# Reading a minibinder interface on serine acetyltransferase

A proline sits in a loop on the surface of our target, serine acetyltransferase from Pantoea. Its ring offers a small nonpolar surface, with a lysine and an aspartate shortly before it and a serine and a tyrosine just after. Facing this loop is a helical minibinder of 64 residues. Every structure and outcome we discuss is a computational estimate, and none has been measured.

The target: MKATELIKCDLYRYAAAKTFKKFLKYFLKNDAFNFCFWFRMSSHENKLLRRISKRIFKLKCRKFHIFLSPGTRIGAGMYIGHIDVGCIIINPGTQIGANFNISPNVCIGSNTGNCAVIGDNVYLAPNVSIVEGVNIGNDVVIGAGSVLTKDIPSYAVAAGNPAKVIKSHDKNGFIQNEVETGEKINSQAG

The starting binder: MSKEELIELQKDLLEAYKVEIKDEKKYKEFKRRAEKYLKENLGKNPTRREVFNFYEKQYREVQQ

The two are predicted to dock like this:
Amino acid sequence: MKATELIKCDLYRYAAAKTFKKFLKYFLKNDAFNFCFWFRMSSHENKLLRRISKRIFKLKCRKFHIFLSPGTRIGAGMYIGHIDVGCIIINPGTQIGANFNISPNVCIGSNTGNCAVIGDNVYLAPNVSIVEGVNIGNDVVIGAGSVLTKDIPSYAVAAGNPAKVIKSHDKNGFIQNEVETGEKINSQAG
Amino acid sequence: MSKEELIELQKDLLEAYKVEIKDEKKYKEFKRRAEKYLKENLGKNPTRREVFNFYEKQYREVQQ
């Protein structure tokens, strides 16, 4: 997926719209969307734009205390909650699906070189630590302050240290302005 | 992954899926499939991802 398409999807998560007017407003006034824009541009197909964008992205990472490498695999519609509140660490080998929601002070690390694989529509509440190369399914909510050392199946709500599944749900209701990413066999029922 | 790691992973996943699968008959069938998988794969060193994907597939099948 091209950087411009990813940017439009990320914008939708903030603005519920993909218009140029909304793009300009959020690019200028929303630090979290601005950060996502430079993250996506840091993998742009044009070499010159990519180089310039990586330098700008590095400055944004320093400003907001976010460790995130260009080219980290994060699907369409990423959302960063309260970007100016705390730090975020994402190991470069991490794989994350569409409609990702990440909160302040989340750490996605690696203990043995194995990196987390995270599905679609996942919400990570504040102060969550992922300390192993775990698998997290789709439509998962991880409660605030949790420490994940084990895999979390799809449709789970998990919390605690160590985190455990405490209940299930049919869909992650914490994901606002969800973007469609191509796996939409049943989306036509509406 | 080692045999000990596989056994522990299967135990943890069975505990998690017990919360998600409320129908006792469906959970027993799910558990039976998981225990069969364990026996068939103890010497084969499956990856953590392969085991996770197997459980996700069985969950979808028993819920139908």
């Amino acid at each position: 997926m091209k950087a411009t398409e990813l940017i439009k999807c990320d914008l939708y998560r903030y603005a519920a719209a993909k218009t140029f007017k909304k793009f300009l407003k959020y690019f200028l006034k929303n630090d979290a969307f601005n950060f996502c824009f430079w993250f996506r541009m840091s993998s742009h197909e044009n070499k010159l734009l990519r180089r310039i964008s990586k330098r700008i992205f590095k400055l944004k990472c320093r400003k907001f205390h976010i460790f995130l490498s260009p080219g980290t695999r994060i699907g369409a519609g990423m959302y960063i909650g309260h970007i100016d509140v705390g730090c975020i660490i994402i190991n470069p080998g991490t794989q994350i699906g569409a409609n990702f929601n990440i909160s302040p002070n989340v750490c996605i690390g690696s203990n043995t070189g194995n990196c987390a694989v995270i599905g679609d529509n996942v919400y990570l509440a504040p102060n969550v630590s992922i300390v192993e190369g775990v698998n997290i399914g789709n439509d998962v909510v991880i409660g605030a302050g949790s420490v994940l050392t084990k895999d979390i199946p799809s449709y789970a709500v998990a919390a605690g240290n160590p985190a455990k599944v405490i209940k299930s749900h049919d869909k992650n209701g914490f994901i606002q302005n969800e973007v469609e990413t191509g796996e939409k066999i049943n989306s036509q029922a509406g | 992954m080692s045999k000990e790691e596989l056994i522990e992973l299967q135990k943890d996943l069975l505990e998690a899926y017990k919360v998600e699968i409320k129908d006792e008959k469906k959970y027993k069938e799910f558990k039976r499939r998981a225990e069969k998988y364990l026996k068939e794969n103890l010497g084969k060193n499956p990856t953590r991802r392969e085991v996770f994907n197997f459980y996700e597939k069985q969950y979808r099948e028993v819920q139908q």

Our proline is Pro153. The binder's helix 1 meets it with Ala16, Tyr17 and Glu20, while helix 3 lies along the same loop and reaches the neighbouring one around target Asn135. Each round mutates the best design so far, which we call the template.

## Helix 3 and the target's loops

Round 1 combines Arg48Ala and Phe52Tyr, and the result is far inferior by the score. In the template, binder Arg48 forms a salt bridge with target Asp151, and Phe52 nestles against target residues Asn135 to Gly137 and Asp151 to Pro153. The variant cannot be placed reliably on the target, so its contacts are unknown. Losing the charge pair could be responsible, as could adding a hydroxyl to a closely surrounded ring.

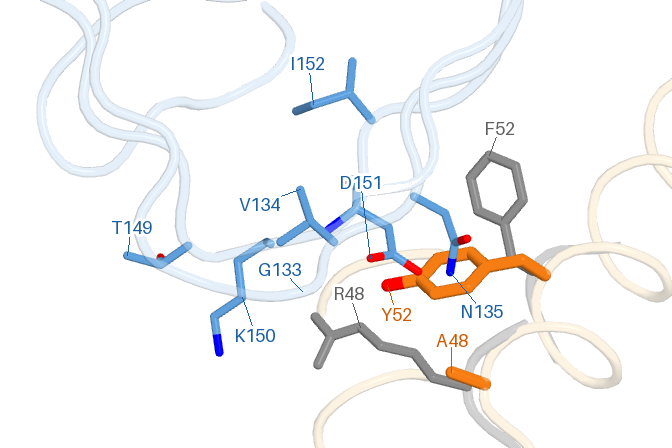
Arg48Ala and Phe52Tyr are laid onto the template's pose near target Asn135 and Asp151, with old side chains gray, new ones orange and target residues blue. These views use one predicted model apiece and draw its polar contacts as dashes; the text follows the consensus of the predictions, so the two can differ.

Round 2 brings Tyr59Phe and Gln63Met, a pair that is superior by the score. Toward the end of helix 3, the ring at 59 rests against target Tyr155 with or without its hydroxyl, while neither residue at 63 keeps a lasting contact. A less polar ring may suit that aromatic neighbour, but we cannot divide the credit. Both mutations enter the template.

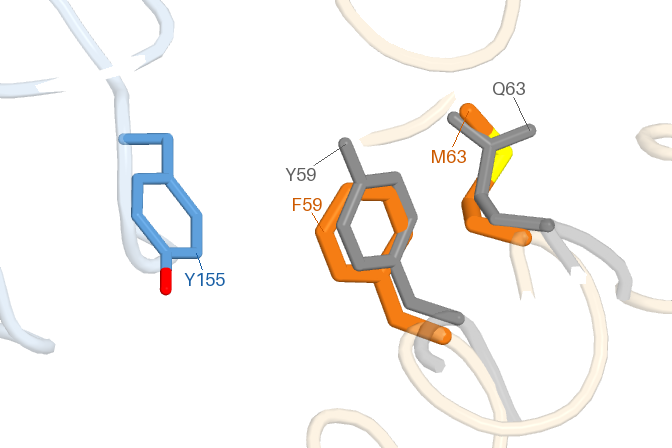
Tyr59Phe and Gln63Met are shown with target Tyr155.

## Helix 1 at the proline

In round 3, Ala16Val scores as far inferior. The alanine's methyl group fits against target Pro153 and Val165, whereas the valine variant has no dependable predicted position. Valine branches right beside the backbone, so it probably needs more room than this spot allows. It is also less comfortable in a helix.

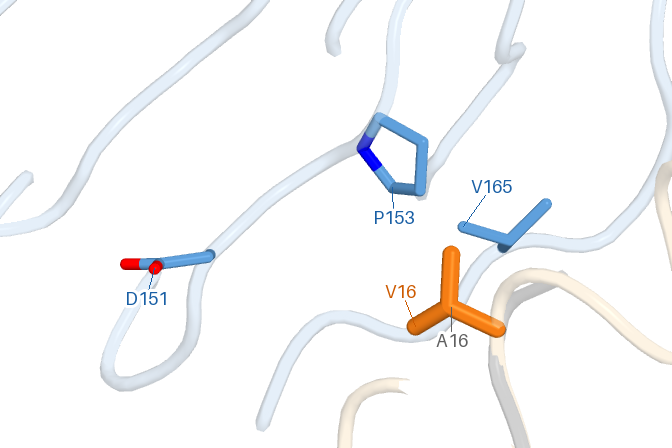
Ala16Val is overlaid on the template's pose beside target Pro153 and Val165.

Next door, round 4 tries Tyr17Val, which is also far inferior by the score. The binder's tyrosine leans on target Pro153, and with valine the prediction settles on no clear arrangement. Aromatic rings often pair well with proline, and a short side chain may simply fail to reach it.

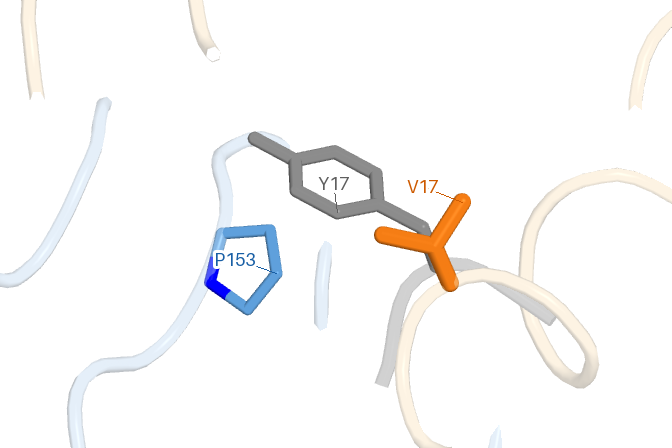
Tyr17Val is laid onto the template's pose next to target Pro153.

## Both helices, around the target's Pro153 and Ser154

Round 5 pairs Glu20Asp with Glu56Gln, and by the score it is much inferior. On helix 1, Glu20 lies against target Ala156 and Ser168. On helix 3, Glu56 hydrogen-bonds to both the backbone and the side chain of target Ser154. The variant yields no trustworthy complex. Aspartate shortens the reach, and glutamine replaces a charged acceptor with a neutral amide, so either modest change could matter.

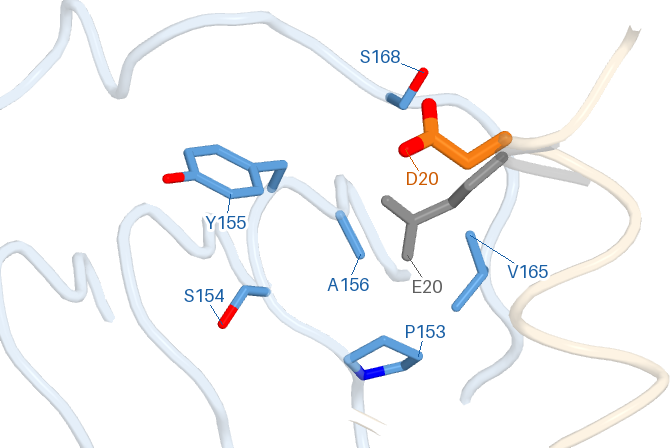
Glu20Asp appears on the template's pose near target Ala156 and Ser168.

Round 6 makes Glu56Lys alone, again far inferior by the score. Glutamate can accept hydrogen bonds from the backbone amide and hydroxyl of target Ser154, while lysine's charged tip can only donate them. That mismatch plausibly explains why the model can no longer seat the binder with confidence.

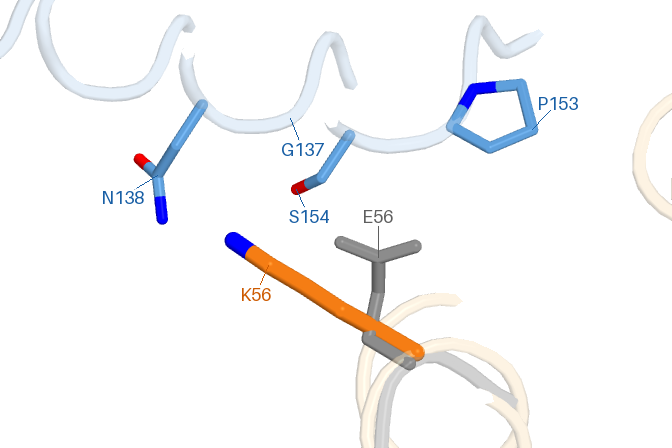
Glu56Lys is superimposed on the template's pose by target Gly137 and Ser154.

With Ala16Phe and Tyr17Ile, round 7 gives a design the score rates far inferior. Both original residues touch target Pro153, and Ala16 also meets target Val165. The new contacts are unresolved. A large ring probably crowds position 16, while isoleucine removes the aromatic face at 17, though their effects cannot be separated.

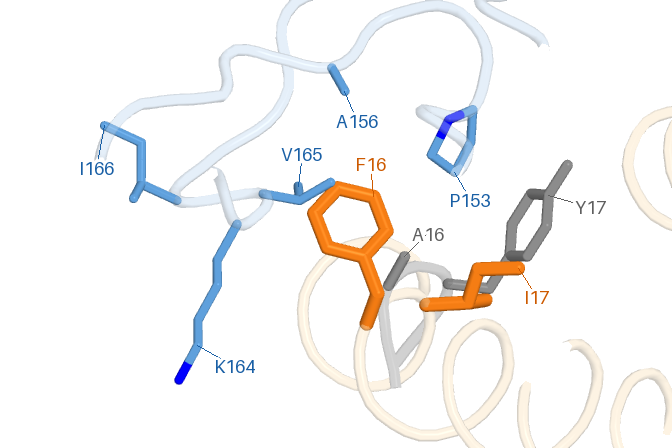
Ala16Phe and Tyr17Ile are placed on the template's pose near target Pro153 and Val165.

Round 8 combines Glu20Phe and Glu56Gln, and it is inferior by a wide margin in score. The template's contacts from position 20 to target Ala156 and Ser168, and from 56 to target Ser154, give way to an uncertain placement. Glu56Gln is shared with round 5, which makes it a suspect, but phenylalanine could also be too bulky at 20.

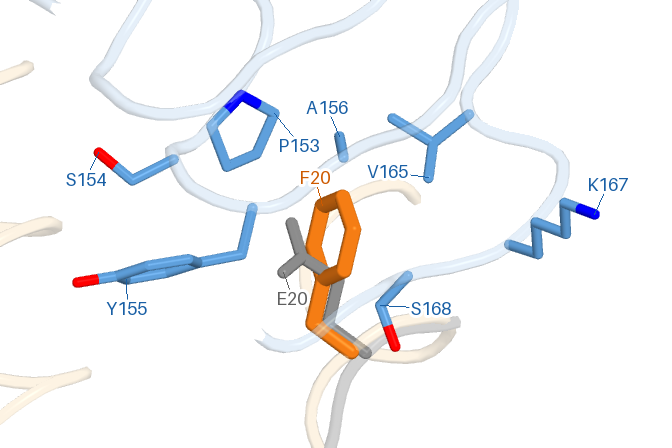
Glu20Phe is overlaid on the template's pose among target Pro153, Ala156 and Ser168.

Ala16Gln, in round 9, proves far inferior by the score. The methyl group against target Pro153 and Val165 becomes a longer, polar chain, and no convincing bound arrangement emerges. Branched, aromatic and flexible replacements have now fared alike, the aromatic one as part of a pair. All are larger than alanine, so limited space is the simplest inference.

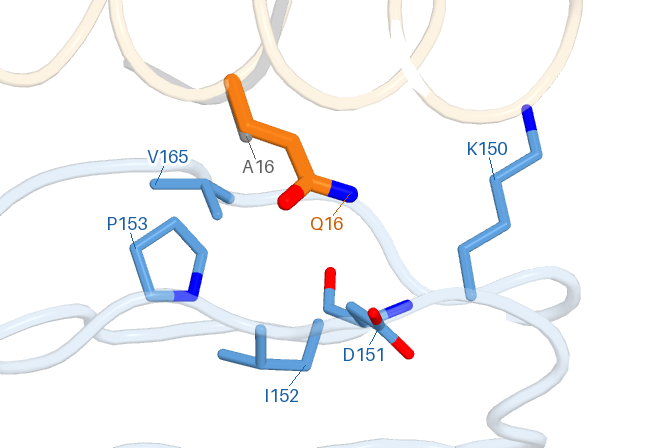
Ala16Gln is laid onto the template's pose beside target Asp151, Pro153 and Val165.

## The middle of helix 3

Round 10 introduces Tyr55Phe, and the score finds it superior. Neither ring stays in contact with the target, so the contacts do not explain the gain. Removing the hydroxyl might improve the binder's own packing, but that is conjecture. Phe55 joins the template.

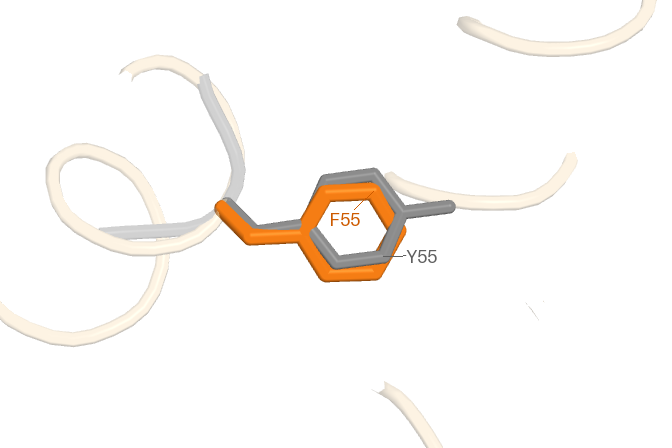
Tyr55Phe is shown with no target residue close enough to be drawn.

Round 11 introduces Phe52Arg, and the score finds it far inferior. The phenyl ring spans two target loops, touching Ile136 and Ile152 among others, whereas the arginine variant's position is left in doubt. A flexible, charged side chain is probably a poor substitute for a flat nonpolar one in such a sheltered place.

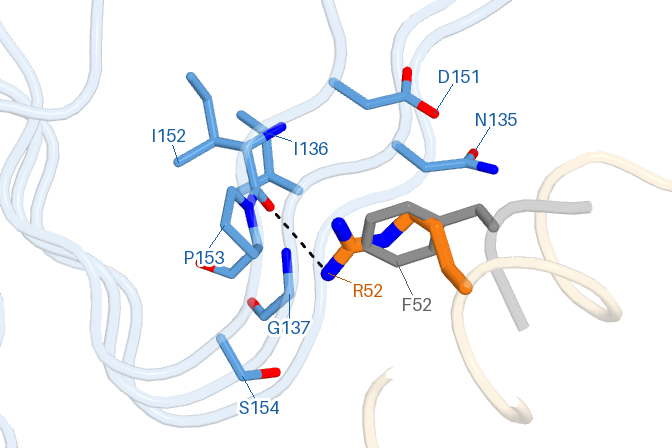
Phe52Arg is shown among target Asn135, Ile136, Ile152 and Pro153.

## Across the target's strands and loops

Round 12 joins Glu20Val with Asn53Gln, and the design is far superior by the score. Binder Val20 keeps the glutamate's contacts with target Ala156 and Ser168, both in strands, and adds one with Pro153 that the template lacks. On helix 3, Asn53 only grazes target Gly190, and Gln53 has no persistent partner. Elsewhere, binder Val19 gains a contact with target Ile166, and binder Phe59 with target Ser154.

A compact nonpolar side chain at 20 may avoid the cost of partly burying a charge and let the helices settle closer. The contacts point toward that reading, though no variant isolates it. Both mutations carry forward.

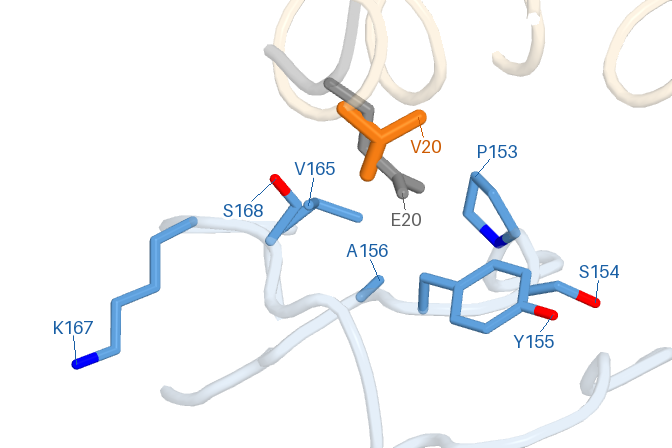
Glu20Val is shown with target Pro153, Ala156 and Ser168.

In round 13, Phe52Leu and Phe59Val together are much inferior by the score. In this template, Phe52 covers target Asn135 to Gly137 along with Asp151 and Ile152, while Phe59 meets target Ser154 and Tyr155. Without those rings, the predicted docking becomes unreliable. Both replacements remain nonpolar, which suggests that size or flatness matters at one position or both.

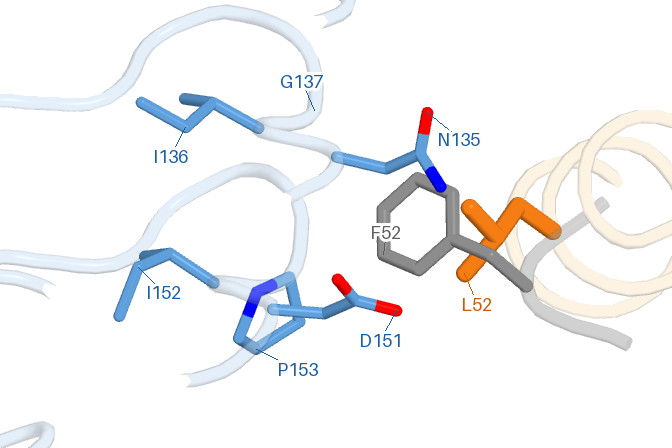
Phe52Leu is shown near target Asn135, Ile136 and Ile152.

Round 14 takes Ala16Ile with Phe52Leu, and the score marks it far inferior. Binder Ala16 touches target Pro153 and Phe52 bridges the two loops, but we cannot say where their replacements sit. The outcome fits both crowding at 16 and a need for the ring at 52, without distinguishing them.

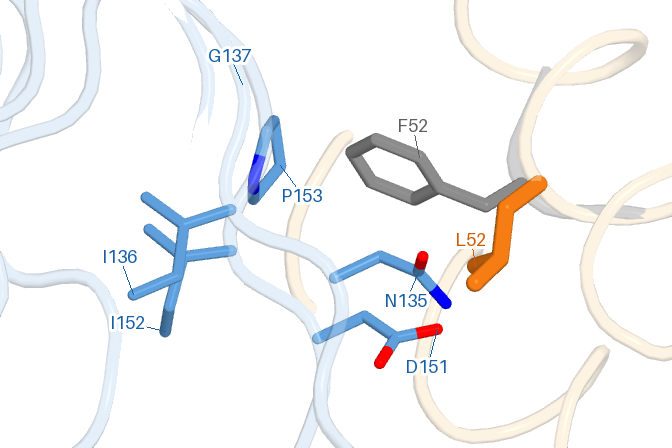
Phe52Leu is overlaid on the template's pose by target Gly137, Asp151 and Pro153.

Round 15 makes Arg49Pro and Arg60Val, a combination far inferior by the score. Binder Arg49 lies against target Val117 and hydrogen-bonds to target Asn135, whereas proline merely brushes Asn135. Position 60 has no stable contact before or after, and binder Val19 loses touch with target Ile166. Proline cannot supply the arginine's hydrogen bond and may distort helix 3, although valine at 60 could contribute too.

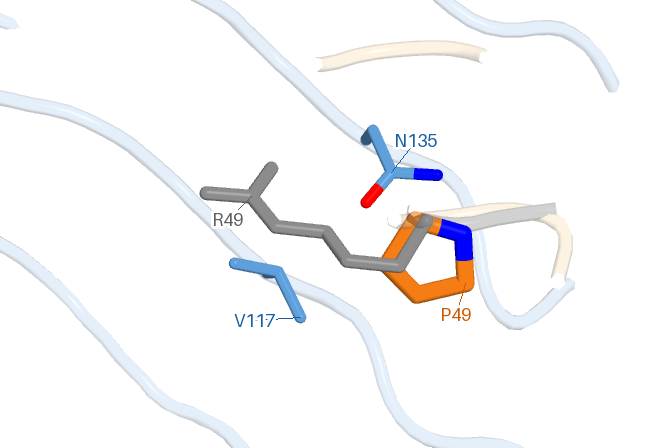
Arg49Pro is shown with target Val117 and Asn135.

## The whole interface

The best design overall is the template from round 12, carrying Glu20Val, Asn53Gln, Tyr55Phe, Tyr59Phe and Gln63Met. It is far superior to the start by the score, and its interface is predicted with confidence.

Its sequence: MSKEELIELQKDLLEAYKVVIKDEKKYKEFKRRAEKYLKENLGKNPTRREVFQFFEKQFREVMQ

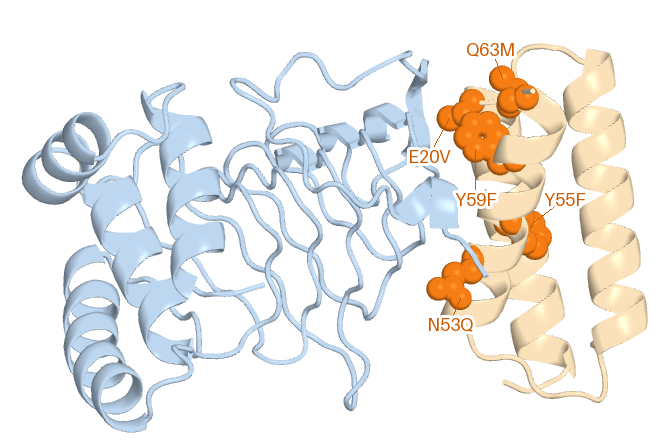
The final complex shows the target in pale blue and the binder in pale orange, with side chains that differ from the start as orange spheres.

So what does this target want from a binder? On helix 1, the predictions favor a close, mostly nonpolar fit around target Pro153: a tiny alanine at 16, an aromatic ring at 17 and probably a compact valine at 20. Binder Val19 covers the target strand from Val165 to Lys167, and binder Asp12 pairs with target Lys150, though neither position is varied here.

On helix 3, they favor phenylalanine at 52 between the loops, glutamate at 56 to accept hydrogen bonds from target Ser154, and a ring at 59 beside target Tyr155. Phenylalanine is also preferred to tyrosine at 55, without a steady contact. Arginines at 48 and 49 serve target Asp151 and Asn135, and in the final design Arg48 also touches target Val134 and hydrogen-bonds to the backbone of Thr149. The evidence at 20, 48, 49 and 59 comes only from paired mutations.

The predictions argue against enlarging position 16, shrinking the contacting rings, putting a positive charge at 52 or 56 and, less certainly, placing proline in helix 3.